The target is a YegP family protein from Joostella.

Target sequence: MFKIFFNKKTNNFYFHLCNSDGKLIFISKNYSDKDDLDSDVNIIINNSIASYERKTTVDGKFYFIIKNNGGISIGKSGSYSSEAGMNNSINTIKNSIKKAIIKDLQ

Starting minibinder sequence: EEEDEDEDEDEDEEGWDEAEQRLRFQFRAWNAERRADGRPPYPRRLFRKYLNRLNSLPEEDREDAVYDVLLELAAQ

Every structure and outcome here reflects a computational prediction of the interface, and none was measured in a laboratory.

## Step 1: A29I/A32R

Both edits fell in the binder's helix 1, where A29 grazed the target's F5 and A32 made no lasting contact. The variant's predicted engagement with the target intensified, and it became the best design so far.

I29 rested against F5, while R32 found no steady partner. The larger hydrophobic side chain probably covered the aromatic ring better than a methyl group could, though the edits were not tested separately. The gain came despite the binder's F25 leaving F5 and its E33 losing a salt bridge to the target's K3.

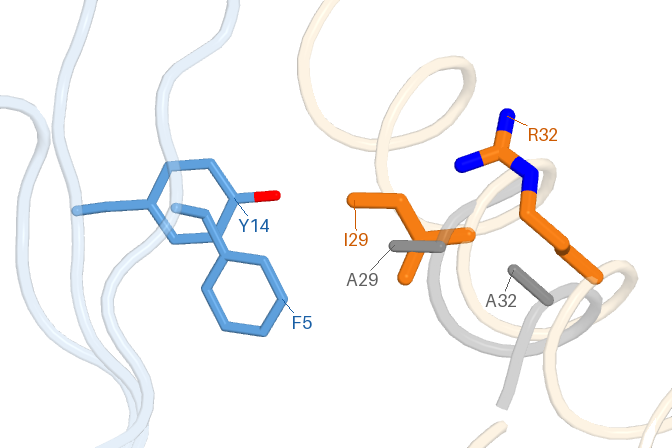
A29I/A32R near target F5 and Y14, with old side chains in gray, new ones in orange and target residues in blue. The close-ups each come from a single predicted structure, whose polar contacts are dashed; the text follows the consensus of the predictions, so the two can differ.

## Step 2: E1Q/L71F

The binder's E1 lay in a loop with no regular partner, while L71 in helix 3 touched the target's L24, I27, S77 and G78. E1Q/L71F left the design a stronger predicted binder, and both edits were carried forward.

F71 kept leucine's partners and added the target's I25, F26 and K76. Q1 stayed out of the interface, so the likelier cause was the broad ring covering more of this largely hydrophobic patch.

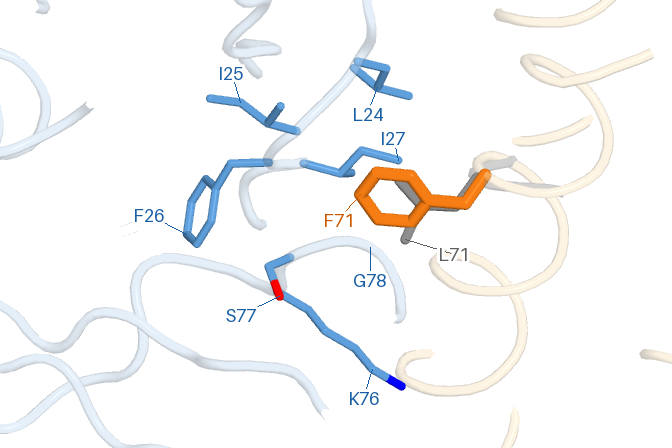
L71F among target L24, I25, F26, I27, K76, S77 and G78.

## Step 3: R22P/F71L

The binder's R22, in helix 1, lay against the target's Y14 and hydrogen-bonded to N30 and the backbone of S28. F71 covered the patch just described. It would seem that R22P/F71L left predicted affinity far lower, and the edits were dropped.

P22 only brushed the target's N7, and L71 gave up I25, F26 and K76. Proline cannot supply arginine's hydrogen bonds and tends to distort helices, so both binding helices probably suffered.

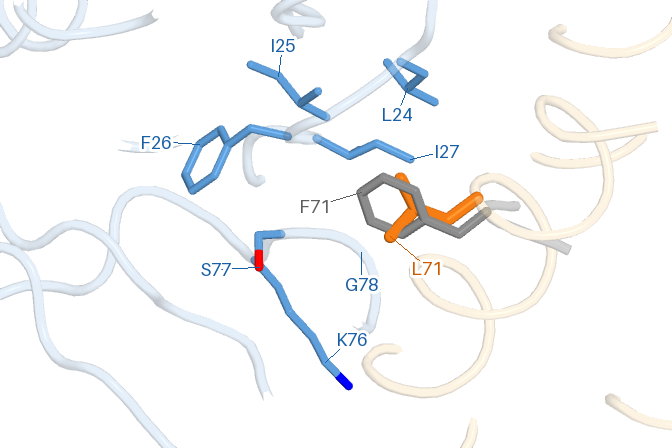
F71L beside target residues L24 to I27 and K76 to G78.

## Step 4: Q26Y/Y67F

In the binder, Q26 touched the target's F5 and H16 and hydrogen-bonded to Y14, while Y67 in helix 3 leaned on I27 and K76. With Q26Y/Y67F, the binder was likely poorer than the best design so far, by prediction.

Y26 hydrogen-bonded to H16 but lost F5 and Y14, and F67 added contact with S28. The binder's E18 also lost its hydrogen bond to the target's N12. Since position 67 kept its partners, a poor fit of the ring at 26 seemed the likelier cause.

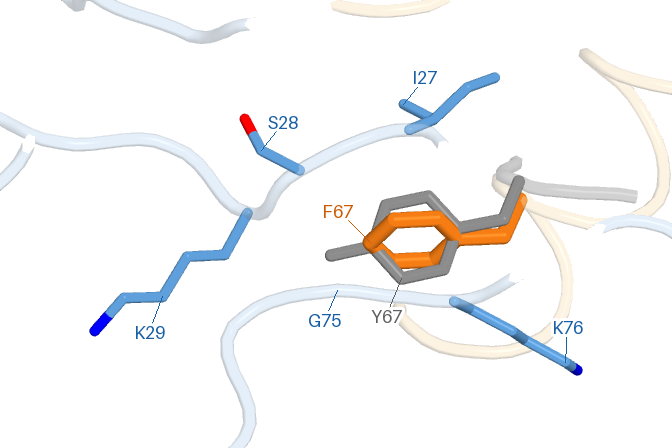
Y67F with target I27, S28, K29, G75 and K76.

## Step 5: R22F/D64E

The binder's R22 linked the target's Y14, S28 and N30, and D64 in helix 3 lay against K76 in a salt bridge. The variant's modelled engagement with the target faded, and it was set aside.

F22 still touched Y14 but had no side-chain donors for S28 or N30. E64 kept the salt bridge, although neither it nor the binder's F71 nestled against K76 any longer. The lost hydrogen bonds plausibly explained much of the decline.

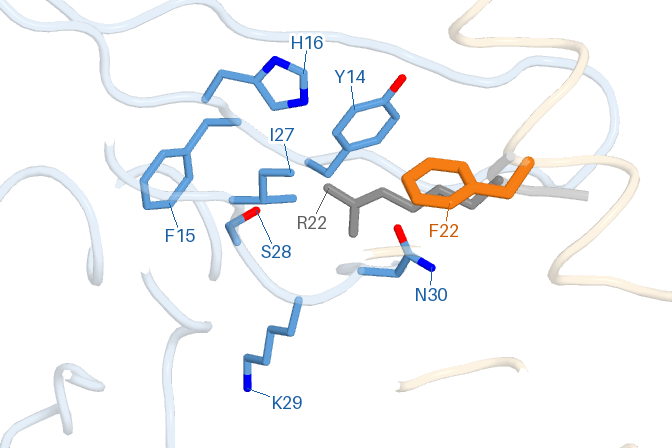
R22F near target Y14, H16, S28 and N30.

## Step 6: F25E/R32A/Y67F

The binder's F25, in helix 1, contacted the target's F6, N7, Y14 and Q106. R32 was now modelled hydrogen-bonding to the Q106 backbone, and Y67 touched I27 and K76. These edits left the design a weaker predicted binder and were not kept.

E25 retained only N7, and A32 lost the hydrogen bond. F67 added S28 and K29, which evidently did not compensate. A carboxylate was probably a poor substitute for a ring beside aromatic target residues.

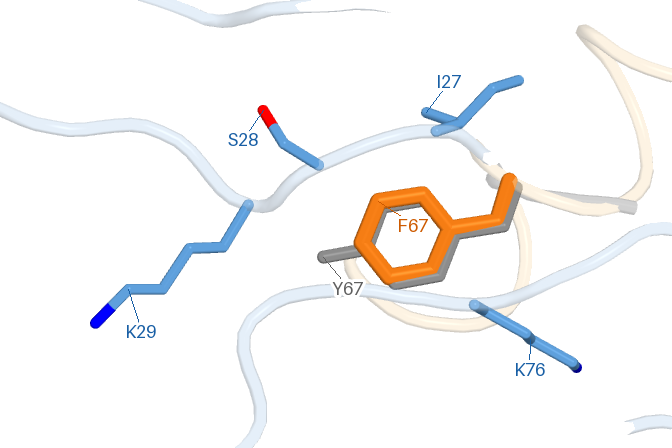
Y67F against target I27, S28, K29 and K76.

## Step 7: R22F/F71L

The binder's R22 held the target's Y14, S28 and N30, while F71 spanned L24 to I27 and K76 to G78. Predicted affinity, it would seem, ended up far lower, so the best design so far stood.

The variant could not be placed reliably on the target, leaving no contacts to interpret. R22F had cost less alongside D64E, which suggested that the ring at 71 mattered, although the comparison did not isolate it.

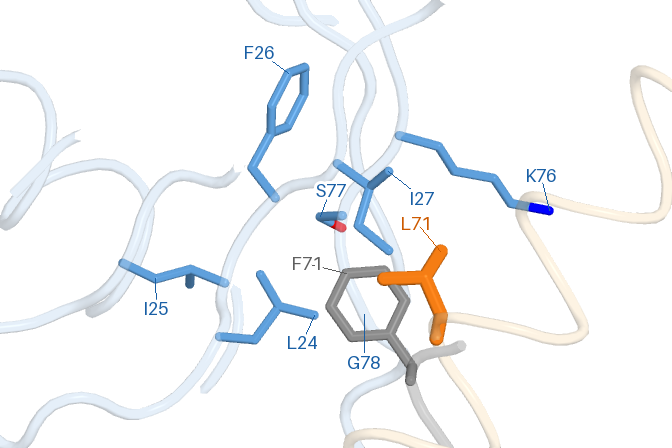
F71L with target L24, I25, F26, I27, K76, S77 and G78.

## Step 8: F25Y/Q26E

The binder's F25 sat against the target's F6, N7, Y14 and Q106, and its neighbor Q26 met F5, Y14 and H16. F25Y/Q26E gave what was predicted to be a poorer binder than the best design so far.

Y25 hydrogen-bonded to the F6 backbone and kept N7 and Y14, but lost Q106. E26 hydrogen-bonded to both Y14 and H16, but lost F5. Polar groups pay to shed their water, so the new bonds may not have repaid the surface contact given up.

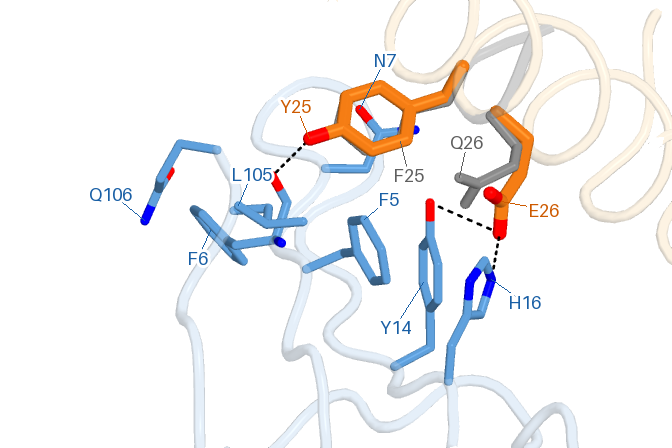
F25Y/Q26E beside target F5, F6, N7, Y14, H16 and Q106.

## Step 9: F25R/W30F/R32A

Along the binder's helix 1, F25 touched the target's F6, N7, Y14 and Q106, W30 covered H16 and L24, and R32 bonded to the Q106 backbone. The variant's predicted engagement faded sharply, and the edits were discarded.

R25 hydrogen-bonded to the backbones of F6 and Q106 but lost the ring's close fit. Neither F30 nor A32 held on to the target. Phenylalanine was probably too short to reach where tryptophan had, so the helix lost both aromatic contacts together.

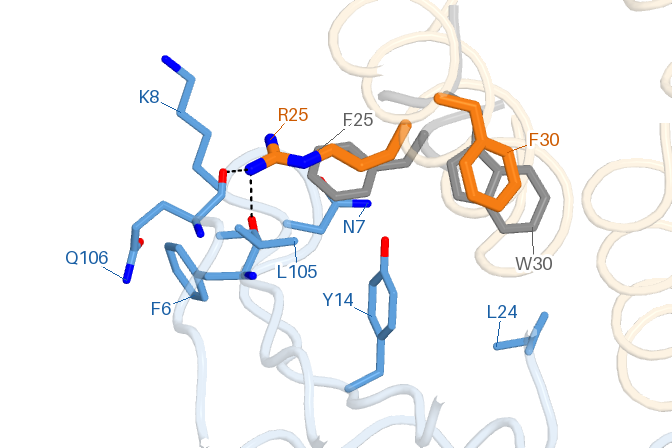
F25R/W30F with target F6, N7, Y14, L24 and Q106.

## Step 10: Q21R/N55R/V66L

The binder's Q21, in helix 1, touched T10 in a target loop. N55 in helix 2 and V66 in helix 3 had no consistent target partners. These edits left the design a stronger predicted binder, and it became the best design so far.

R21 still touched T10, and R55 and L66 remained outside the interface. The only addition was between the binder's Y67 and the target's S28. The contacts did little to explain the gain, and no single edit could be credited.

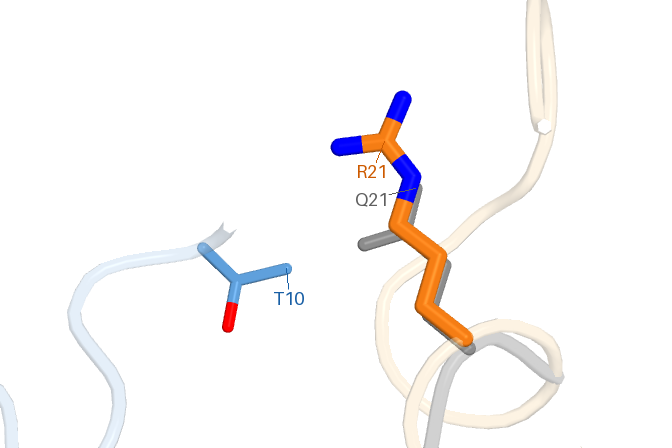
Q21R next to target T10.

## Step 11: F25L/F71L

The binder's F25 faced the target's F6, N7, Y14 and Q106, while F71 covered the patch around I27. It would seem that F25L/F71L left predicted affinity much lower, and both phenylalanines stayed.

L25 lost F6, L71 lost I25, F26 and K76, and the binder's Q26 slipped off the target's F5. Leucine is hydrophobic too, so these sites probably rewarded the size and flat shape of a ring.

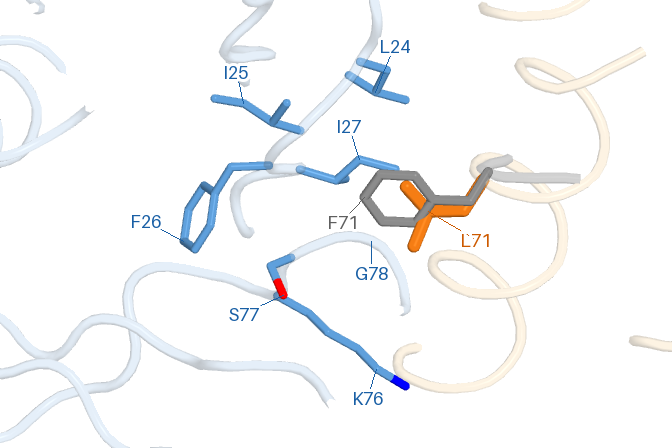
F71L facing target L24 to I27 and K76 to G78.

## Step 12: E18F/R32A

The binder's E18, in helix 1, hydrogen-bonded to the target's N12, while R32 now only skimmed Q106. With E18F/R32A, the prediction was for a poorer binder than the best design so far.

F18 made only glancing contact with T10 and N30, A32 made none that lasted, and the binder's F25 lost Q106. This polar corner of the target probably offered a ring little in exchange for the hydrogen bond.

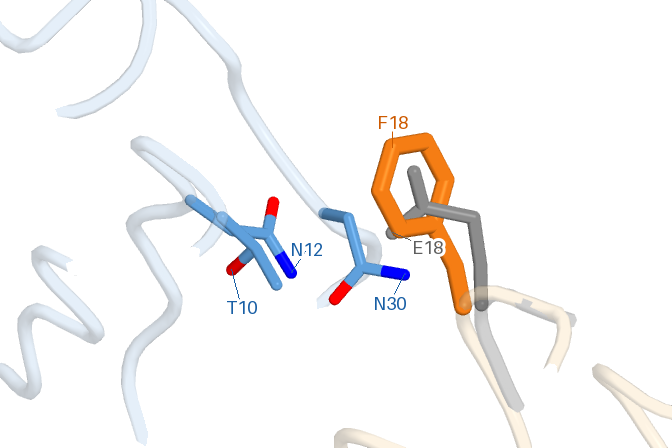
E18F near target T10, N12 and N30.

## Step 13: R22D/R28L/F71Q

The binder's R22 engaged the target's Y14, S28 and N30, its R28 in helix 1 sat near the like-charged K9, and F71 covered the patch around I27. The variant's predicted engagement fell away steeply, and it was rejected.

No dependable bound arrangement emerged. Aspartate lacks arginine's reach and donors, and glutamine is a polar replacement at a hydrophobic site. These changes presumably outweighed any relief of repulsion near K9.

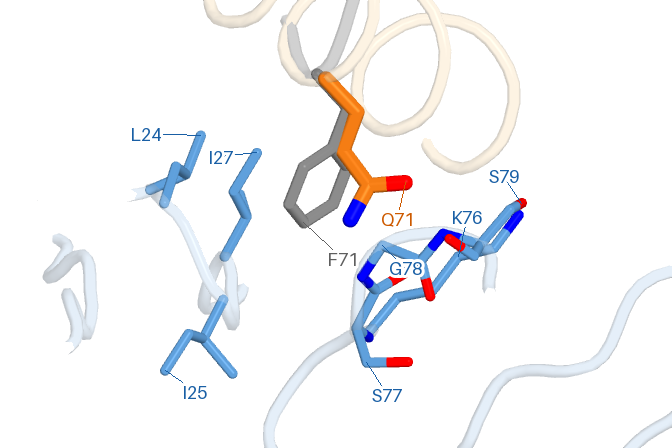
F71Q, with the variant laid onto the earlier design's pose, beside target L24, I25, I27 and K76 to S79.

## Step 14: E18F/Q26S

The binder's E18 bonded to the target's N12, and Q26 touched F5 and H16 while bonding to Y14. E18F/Q26S left the design a weaker predicted binder and was not adopted.

F18 merely brushed T10, N12 and N30, and S26 only grazed Y14. Serine is polar but was probably too short to do glutamine's job.

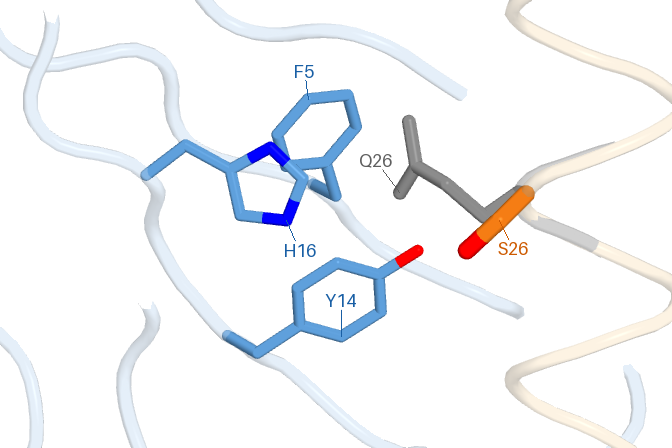
Q26S with target F5, Y14 and H16.

## Step 15: E18D/R22Y/A74P

The binder's E18 bonded to the target's N12, R22 held Y14, S28 and N30, and A74 in helix 3 touched L24. These edits would seem to have left predicted affinity lower, so none was retained.

The shorter D18 missed N12. Y22 kept Y14 and hydrogen-bonded to H16, but lost S28 and N30. P74 left L24, and the binder's W30 lost both H16 and L24, perhaps because proline disturbed the end of helix 3.

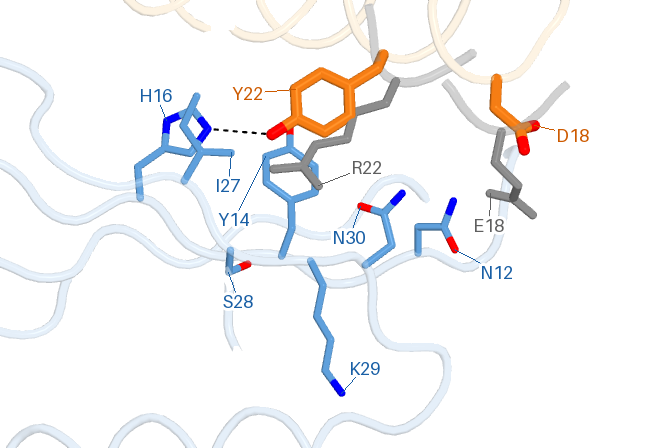
R22Y/E18D near target N12, Y14, H16, S28 and N30.

## Step 16: R22M/R28Q/I29M

The binder's R22 met the target's Y14, S28 and N30, R28 lay close to K9, and I29 by now touched F5, L105 and Q106. R22M/R28Q/I29M yielded a likely poorer binder, as modelled, than the best design so far.

M22 kept Y14 without the hydrogen bonds, M29 lost L105, and the binder's F25 lost F6 and Q106. Q28 removed the like-charge pairing, but any benefit was apparently outweighed. Methionine seemed to mimic arginine's stalk without replacing its polar tip.

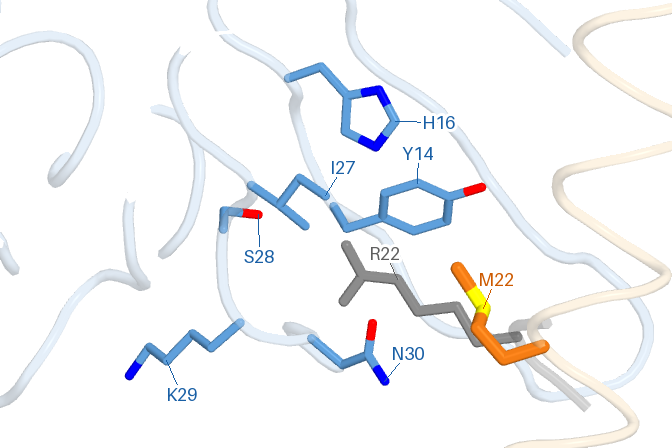
R22M beside target Y14, H16, S28 and N30.

## Step 17: D64Q/Y67R/L70Y

On the binder's helix 3, D64 formed a salt bridge with the target's K76, Y67 touched I27, S28 and K76, and L70 touched I27. The variant's computed engagement faded greatly, and the best design so far was unchanged.

Q64 kept only a hydrogen bond to K76, R67 retained only I27, and the binder's D68 lost its own salt bridge to K76. Removing an acid and adding a base probably made this face less welcoming to lysine. Y70 reached H16 and may have crowded the binder's W30, which lost H16 and L24.

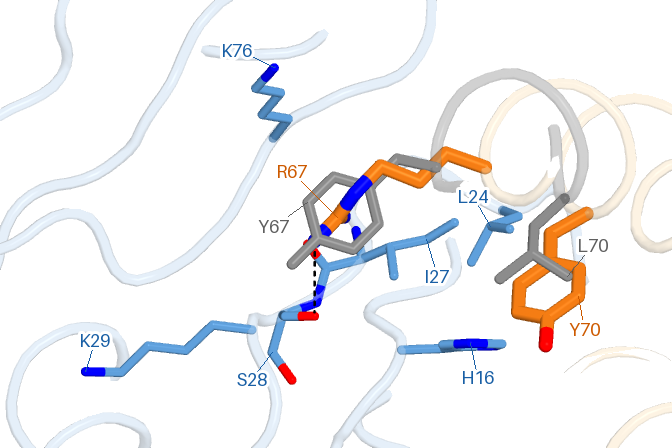
Y67R/L70Y with target H16, L24, I27, S28 and K76.

## Step 18: R22W/F71L

The binder's R22 joined the target's Y14, S28 and N30, while F71 spanned L24 to I27 and K76 to G78. R22W/F71L left the design a far weaker predicted binder, and it was dropped.

W22 lay against Y14 and N30 without arginine's hydrogen bonds, and L71 again lost I25, F26 and K76. Added bulk at 22 apparently could not offset those losses.

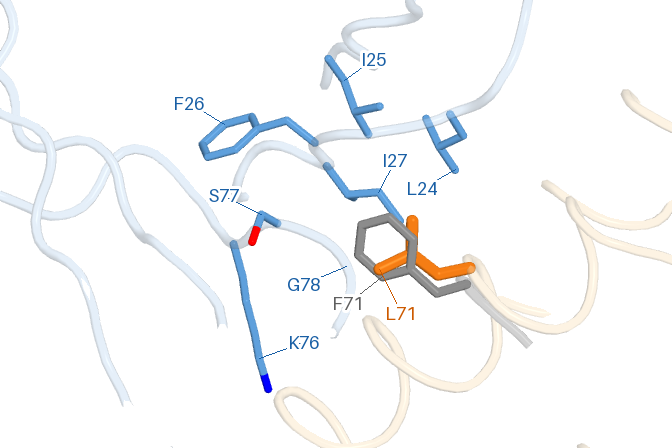
F71L alongside target L24, I25, F26, I27, K76, S77 and G78.

## What the predictions favor

The best design overall came from step 10 and carried E1Q/Q21R/A29I/A32R/N55R/V66L/L71F. It was predicted to bind far better than the starting design, with a confidently modelled interface.

Final sequence: QEEDEDEDEDEDEEGWDEAERRLRFQFRIWNRERRADGRPPYPRRLFRKYLNRLRSLPEEDREDALYDVLFELAAQ

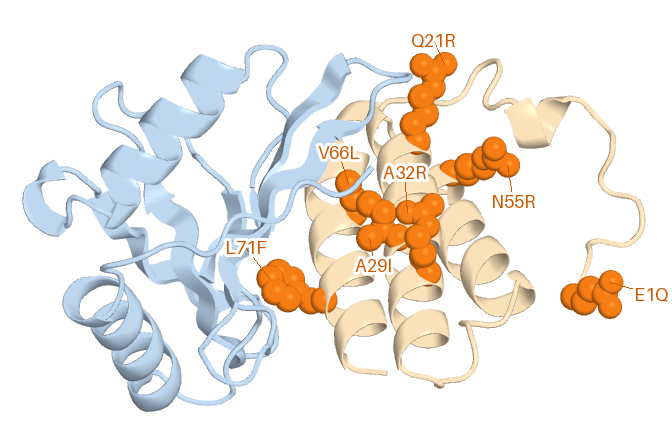
The final complex, with the target pale blue, the binder pale orange and side chains that differ from the start as orange spheres.

The predictions favored binder helices 1 and 3 lying against the target's strands, though edits always came in groups, so each position's role remained an inference. The clearest preferences were phenylalanine at binder position 71, over the patch around the target's I27, and arginine at 22, touching Y14 while bonding to S28 and N30. Every variant that replaced either fared worse, and all those lacking F71 fared far worse.

On helix 1, the favored design had a nonpolar ring at 25 beside the target's F6 and Y14, isoleucine at 29 against F5, and tryptophan at 30 over H16 and L24. It also had polar side chains with enough reach: E18 for the target's N12 and Q26 for Y14. On helix 3, the acids D64 and D68 paired with the target's K76, while Y67 and L70 covered I27 and the small A74 met L24.

The predictions argued against shrinking the aromatic side chains, trading their fit for extra hydrogen bonds, putting proline in the binding helices, and making the surface opposite the target's K76 more positive.